User: A phenylalanine followed by two tyrosines marks this site on immunity protein 51 of a Chryseobacterium polymorphic toxin system.

Target: MGIILNNNVVWGPKKAISEAFFEDISYIIKDKKDYDILQLEIDKSIFYYTWTLDYRNKSLSDLLLFSSLVDMLIEKFDEIYEDRLNENIIQVYKSSISDLRNILIKSIENY

Starting minibinder: HMSFFEQRRIQRMLRVLREALQAYKNGDKEEMAQAAGNMLNADDEDDDDEEENKRKPGESPEQFITRLFKKKLRKKPEIYQQMYNEFLAVVQ

This is the structural model for those sequences.
């Protein structure tokens, strides 16, 4: 479970973090028309309990759209978790999202 | 008693179950079995036999999910009893 990128680069954090991530990005893009197709993919993954997005056969524009979503989560993270930021699991989650962003930047650069 | 992420996980399992049960009510029994089965099997960290978790030949959607729930109830009744009760209310 996690995010699969080109050259089989995988972001696969612990189950609890993957599940939180998919729920958080699903919420962030609610009612954002540019994300309608991605919204369906995320929600289908939640419903069928697969918790995976596979970018190996997707376009650069699909990858850029997902990267913009990850940037939005990073920007909103402290607001979402305001009263829990001192909890260890929340800091691990925040660090895991930073790792994903770094992997995405490299994937986009190497497209 | 439960951590934030653990409470969130239980709430999410309930949401997936309720959506699967709505699919069942709409006539999509196989969709219910796929979604609920995946949800129940994802929480089996100490599974002795992965083959036992698979759907058996001739097993109905309802029989399959009932069998998985009964396995979970033996180990963690406090988590799964409400979910099982909601399932039974729909499929009986």
């Amino acid at each position: 479970m996690g995010i699969i990128l080109n050259n089989n680069v995988v972001w696969g954090p612990k189950k609890a973090i993957s599940e939180a991530f998919f729920e958080d990005i699903s919420y962030i893009i609610k009612d954002k028309k540019d994300y309608d197709i991605l919204q369906l993919e995320i929600d289908k993954s939640i419903f069928y309990y697969t918790w995976t997005l596979d970018y190996r056969n997707k376009s650069l524009s699909d990858l850029l759209l997902f990267s913009s979503l990850v940037d939005m989560l990073i920007e909103k993270f402290d607001e979402i978790y305001e009263d829990r930021l001192n909890e260890n699991i929340i800091q691990v989650y925040k660090s895991s999202i930073s790792d994903l962003r770094n992997i995405l930047i490299k994937s986009i650069e190497n497209y | 008693h439960m951590s934030f992420f653990e409470q969130r996980r239980i709430q999410r399992m309930l949401r997936v179950l309720r959506e699967a049960l709505q699919a069942y009510k709409n006539g999509d029994k196989e969709e219910m079995a796929q979604a609920a089965g995946n949800m129940l099997n994802a929480d089996d960290e100490d599974d002795d036999d992965e083959e036992e978790n698979k759907r058996k030949p001739g097993e109905s959607p309802e029989q399959f999910i009932t069998r998985l729930f009964k396995k979970k109830l033996r180990k963690k009744p406090e988590i799964y009893q409400q979910m099982y009760n909601e399932f039974l209310a729909v499929v009986q």

How does the binder sit?

Model: Its first helix runs past the target's acidic Glu19, Glu23 and Asp24, and its first two helices meet the aromatic Phe47, Tyr48 and Tyr49. All structures and binding effects here are computed, not measured, and may be mistaken.

User: Binder Gln82, in helix 4, has no lasting target contact. Does Q82N reduce affinity?

Model: No, predicted affinity seems steady. The shorter amide also stays clear of the target, and the starting design remains the baseline.

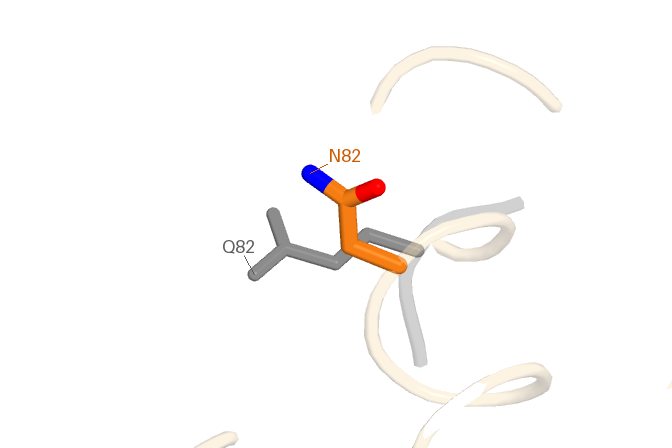
Q82N, with no target residue nearby; close-ups show old side chains gray, new ones orange and target residues blue. The close-ups each come from a single predicted structure, whose polar contacts are dashed; the text follows the consensus of the predictions, so the two can differ.

User: Binder Gln11 in helix 1 and Asp28 in a loop also lack steady contacts. How would Q11A/D28Q change engagement?

Model: It strengthens predicted engagement and becomes the baseline. Neither new residue touches the target. Binder Ala20 gains contact with target Phe47 while a few other contacts disappear, which leaves the improvement unexplained.

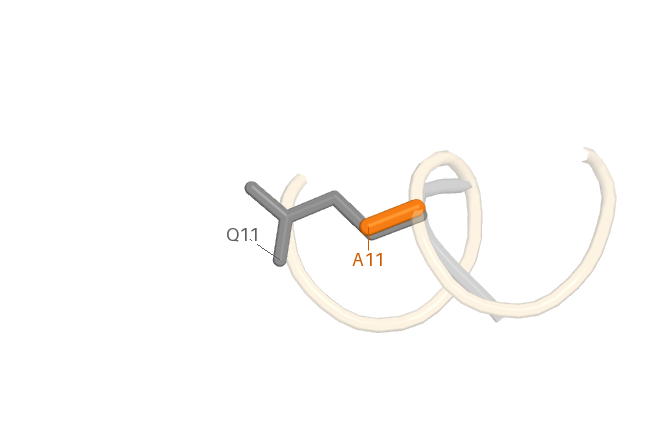
Q11A, with no target residue nearby.

User: Binder Phe5 rests against target Ala16, Ala20, Ile89 and Ile90, and binder Ala20 against Phe47. How would a version with F5Y/A20M compare?

Model: Predicted affinity is comparable, so the baseline stays. Met20 keeps the Phe47 contact. Tyr5 hydrogen-bonds to target Glu87 but retains only Ile89, and binder Arg8 loses a salt bridge. Gains and losses may cancel.

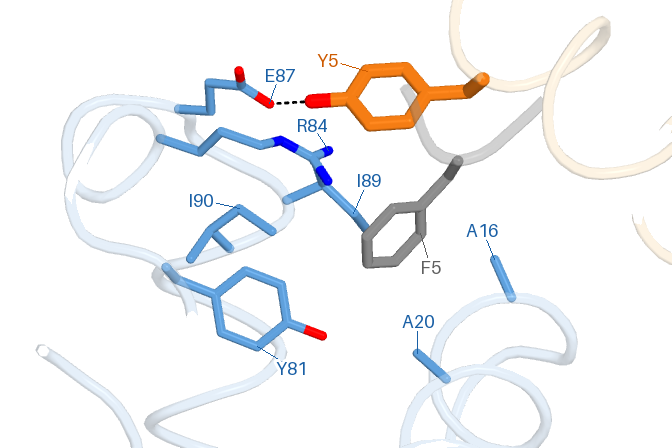
F5Y among target Ala16, Ala20, Glu87, Ile89 and Ile90.

User: Binder Val16 touches target Tyr49, while binder Ala23 has no steady partner. Is V16T/A23G bad news?

Model: Yes, predicted binding falls. Thr16 still meets Tyr49 and Gly23 touches nothing. A hydroxyl may suit the aromatic patch poorly, or glycine may loosen helix 1.

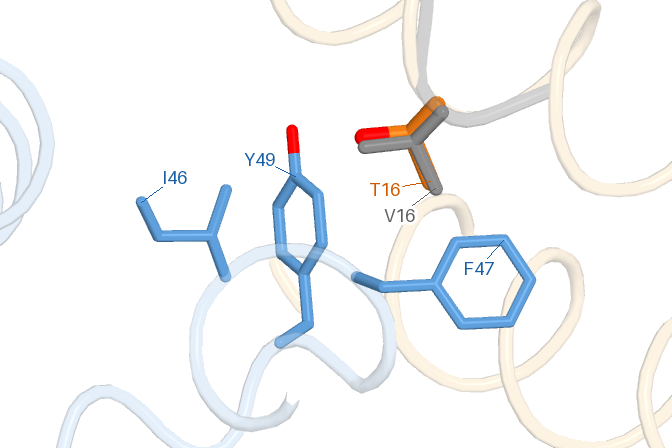
V16T beside target Ile46, Phe47 and Tyr49.

User: In helix 2, Glu31 grazes target Phe47 and Tyr48. Ala42 touches target Tyr49 and makes a backbone hydrogen bond to Lys15. Should I expect E31D/A42T to boost binding?

Model: No, expect a decline. Asp31 remains marginal. Thr42 contacts target Met1, Lys15 and Tyr49 but loses the hydrogen bond, perhaps because its branched side chain shifts the backbone.

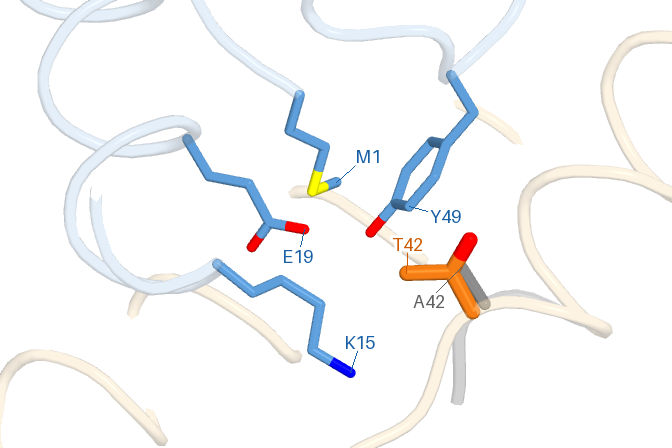
A42T near target Met1, Lys15, Glu19 and Tyr49.

User: Binder Ala20 and Met39 lie against target Phe47 and Tyr49, respectively. Does A20K/M39F reduce affinity?

Model: Yes, predicted affinity drops sharply, and no reliable binding arrangement emerges. Methionine was tolerated at position 20, so length alone is an unlikely cause. Lysine's charge or the rigid ring at 39 may be responsible.

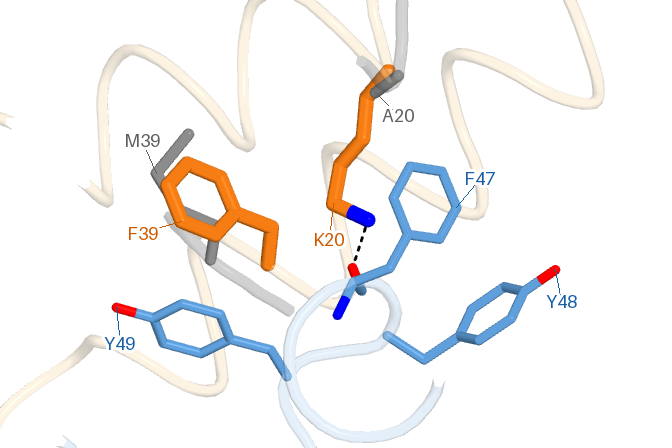
A20K/M39F with target Phe47, Tyr48 and Tyr49.

User: Binder Phe5 occupies its hydrophobic patch, and binder Glu19 leans on target Phe47. How would F5L/E19Q change engagement?

Model: It greatly weakens modelled engagement. Gln19 keeps Phe47, while Leu5 loses target Ala20 and picks up Ile17 and Tyr93. Leucine may fill the patch less well than a flat ring, though either mutation could contribute.

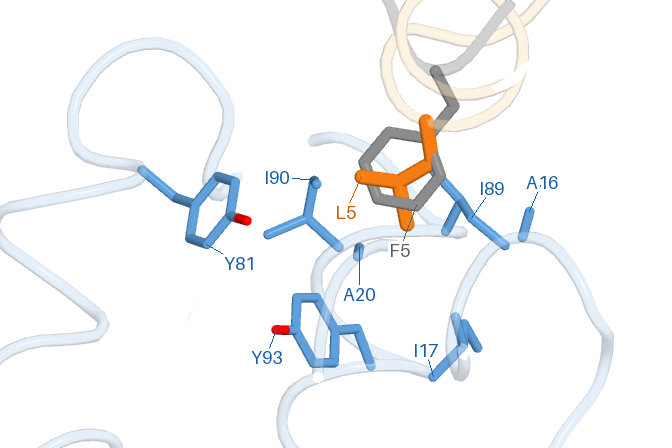
F5L among target Ala16, Ile17, Ala20, Ile89, Ile90 and Tyr93.

User: Binder Phe4 sits against target Tyr81 and Arg84. Imagine the baseline with only F4Y. How would affinity compare?

Model: Predicted affinity is higher, and this becomes the baseline. Tyr4 keeps both partners. Its hydroxyl may suit these polar surroundings, although no new hydrogen bond appears.

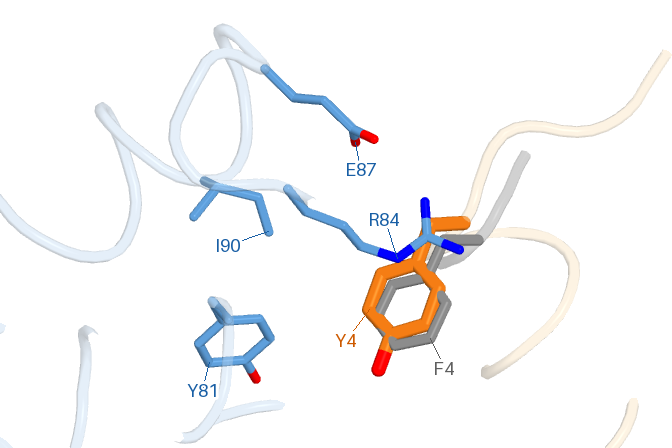
F4Y beside target Tyr81, Arg84, Glu87 and Ile90.

User: Binder Glu31 only brushes target Phe47 and Tyr48, and Gln34 contacts Tyr48. Is E31V/Q34I bad news?

Model: No, it is good news in the predictions, and both mutations join the baseline. Val31 settles against both rings, Ile34 keeps Tyr48, and binder Val16 now reaches Phe47. Nonpolar side chains probably cover these rings better, though the pair shares the credit.

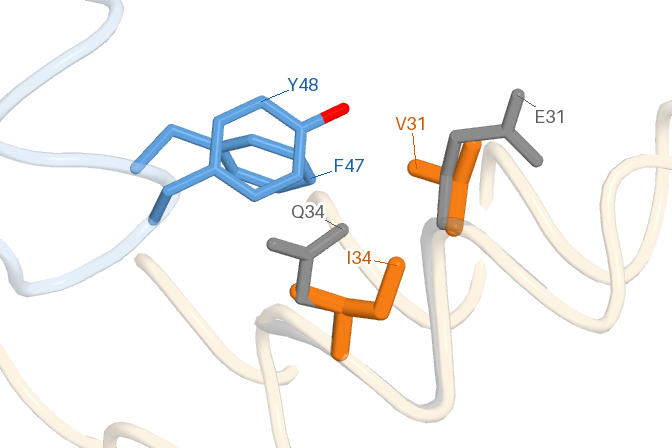
E31V/Q34I against target Phe47 and Tyr48.

User: Binder Arg15 forms a salt bridge with target Glu23, and Val16 touches Phe47 and Tyr49. Should I expect a boost from R15G/V16W?

Model: No, expect a steep decline, with the binder no longer convincingly placed. Glycine cannot form that bridge and may destabilize the helix, while tryptophan may crowd the target's rings.

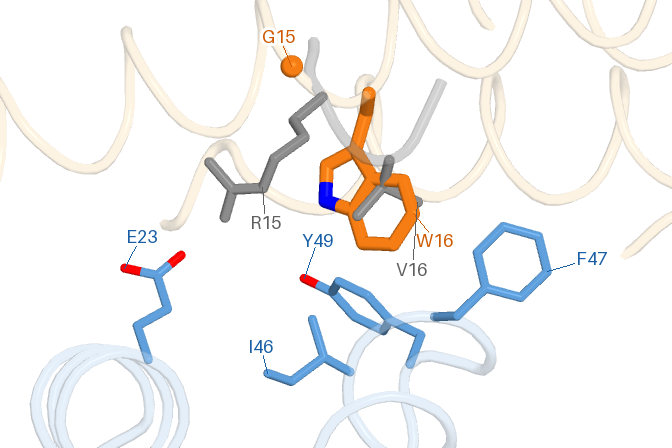
R15G/V16W with target Glu23, Ile46, Phe47 and Tyr49.

User: Binder Tyr4 meets target Tyr81 and Arg84, and Phe5's patch now includes Tyr93. Does Y4F/F5L reduce affinity?

Model: Yes, predicted affinity decreases. Phe4 keeps its partners, but Leu5 trades target Ala16 and Ala20 for Ile17. Undoing the favorable tyrosine could explain the drop, so leucine's share is uncertain.

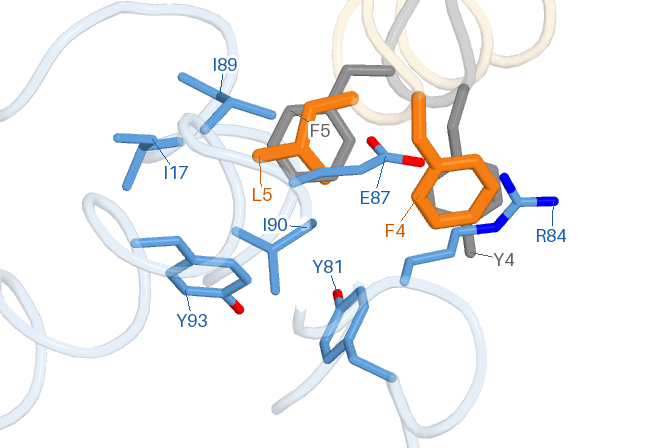
Y4F/F5L near target Ile17, Tyr81, Arg84, Ile89, Ile90 and Tyr93.

User: Binder Gly37 in helix 2 and Val91 in helix 4 have no regular target partners. How would G37S/V91I change engagement?

Model: Predicted engagement is essentially unchanged, so neither is kept. Both new residues remain off the interface, which probably explains the indifference.

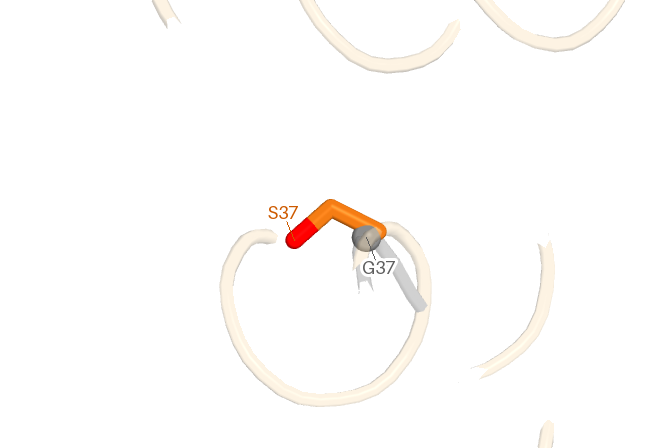
G37S, with no target residue nearby.

User: Binder Arg8 forms salt bridges with target Glu23 and Asp24, hydrogen-bonds to Tyr81 and touches Ala20. Binder Arg9 lies near the like-charged target Lys15. How would a version with R8D/R9S compare?

Model: Predicted affinity is far lower. Neither replacement holds a target contact. Any relief near Lys15 is probably outweighed by losing Arg8's network and offering an acid to an acidic patch.

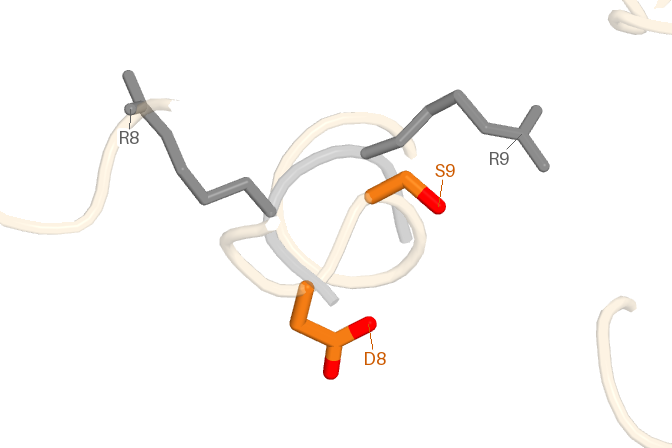
R8D/R9S, with the old binder overlaid on the new pose and no target residue close enough to draw.

User: Is R8N alone, at that same network, bad news?

Model: Yes, predicted binding suffers badly. Asn8 has no steady partner, and binder Arg12, Val16 and Ala20 each lose an aromatic contact. This single mutation suggests that Arg8's charge and reach help seat the whole helix.

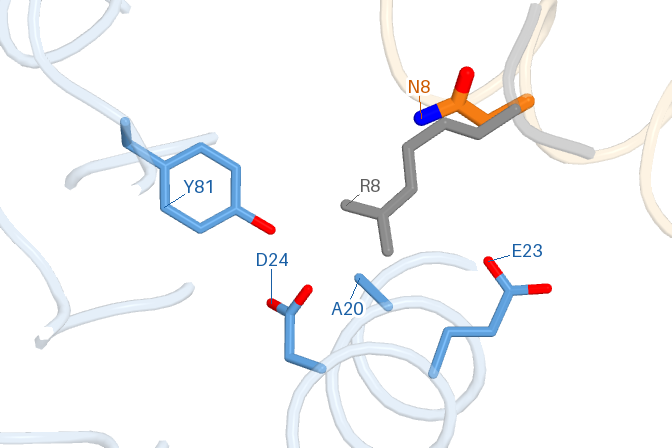
R8N near target Ala20, Glu23, Asp24 and Tyr81.

User: Binder Asn38 hydrogen-bonds to the backbone of target Tyr48, and Ala42 has its bond to Lys15 and contact with Tyr49. Should I expect N38V/A42D to boost binding?

Model: No, expect a large decline. Val38 touches Tyr49, and Asp42 scarcely reaches Lys15 despite its opposite charge. Both hydrogen bonds vanish, which probably loosens helix 2's hold.

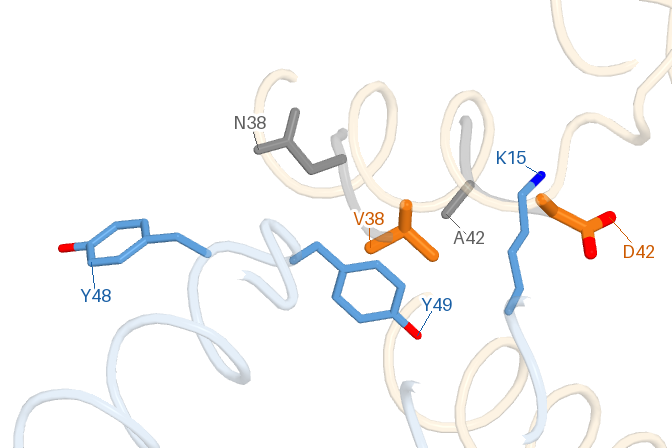
N38V/A42D beside target Lys15, Tyr48 and Tyr49.

User: Binder Arg8 bridges the two acids, and binder Glu19 touches target Phe47. Does R8H/E19K reduce affinity?

Model: Yes, predicted affinity decreases, though less than with R8N. Lys19 keeps Phe47, but His8, shorter and mostly neutral, makes no lasting contact. The contacts don't explain the milder loss.

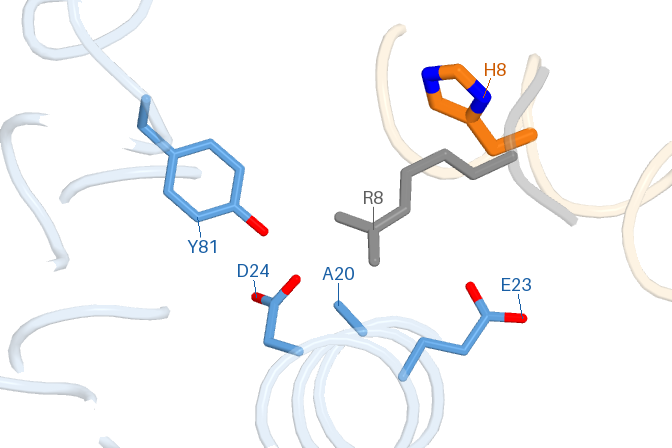
R8H near target Ala20, Glu23, Asp24 and Tyr81.

User: Arg8 also rests on the target's nonpolar Ala20. How would R8L change engagement?

Model: It severely weakens predicted engagement. Leu8 keeps none of the contacts, not even Ala20, suggesting that hydrophobic bulk cannot replace the charged tip.

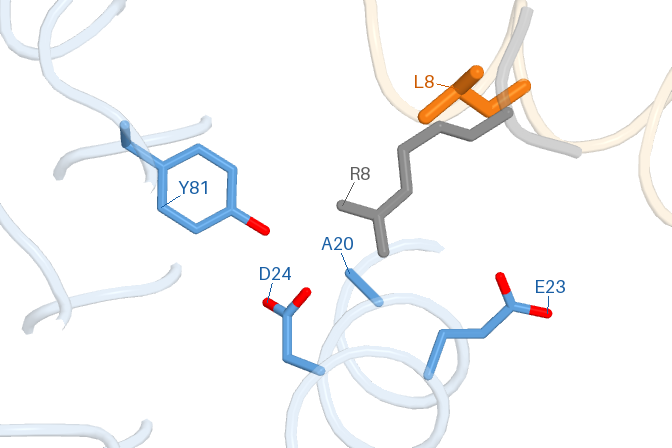
R8L near target Ala20, Glu23, Asp24 and Tyr81.

User: Imagine F5I/R8P, changing both the binder's ring on the hydrophobic patch and its arginine at the acids. How would affinity compare?

Model: It is predicted to be much lower. Ile5 touches only target Ala20 and Tyr81, and Pro8 has no steady partner. Losing arginine could suffice, and proline may also distort the helix.

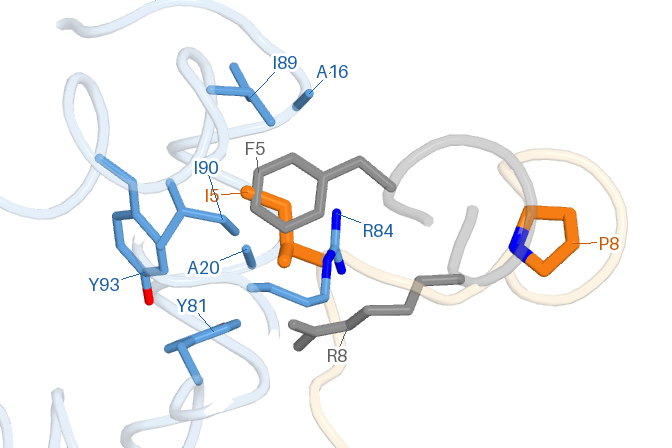
F5I/R8P among target Ala16, Ala20, Tyr81, Ile89, Ile90 and Tyr93.

User: Which design comes out best overall?

Model: The one carrying F4Y/Q11A/D28Q/E31V/Q34I. It is predicted to bind far better than the start, with a confidently modelled interface.

Final sequence: HMSYFEQRRIARMLRVLREALQAYKNGQKEVMAIAAGNMLNADDEDDDDEEENKRKPGESPEQFITRLFKKKLRKKPEIYQQMYNEFLAVVQ

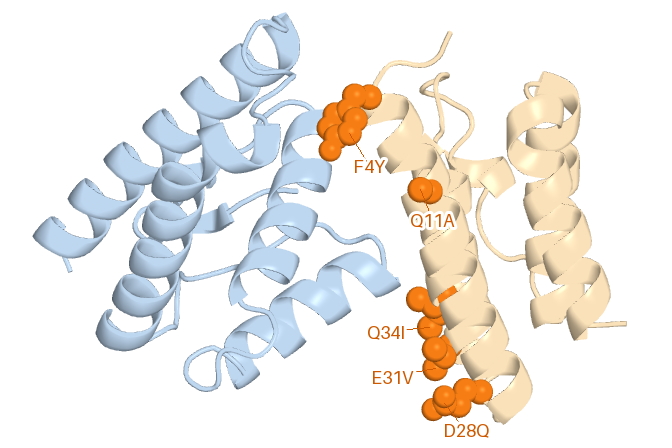
The final complex, with the target pale blue, the binder pale orange and side chains differing from the start as orange spheres.

User: What does this target want from a binder?

Model: The predictions favor arginine at binder position 8, reaching target Glu23, Asp24 and Tyr81; every step replacing it fares worse. Binder Arg12 and Arg15 add salt bridges to the acidic patch, though neither is tested alone. Tyrosine is preferred over phenylalanine at position 4, and an aromatic ring appears to suit position 5.

Over target Phe47, Tyr48 and Tyr49, they favor moderate or small nonpolar side chains, as in binder Val16, Ala20, Val31, Ile34, Ala35 and Met39, with Asn38 and Ala42 supplying hydrogen bonds.

They argue against shorter, neutral or acidic replacements at position 8. More tentatively, since these come from paired mutations, they disfavor bulky rings at 16 or 39, larger residues at 42, and glycine or proline in helix 1.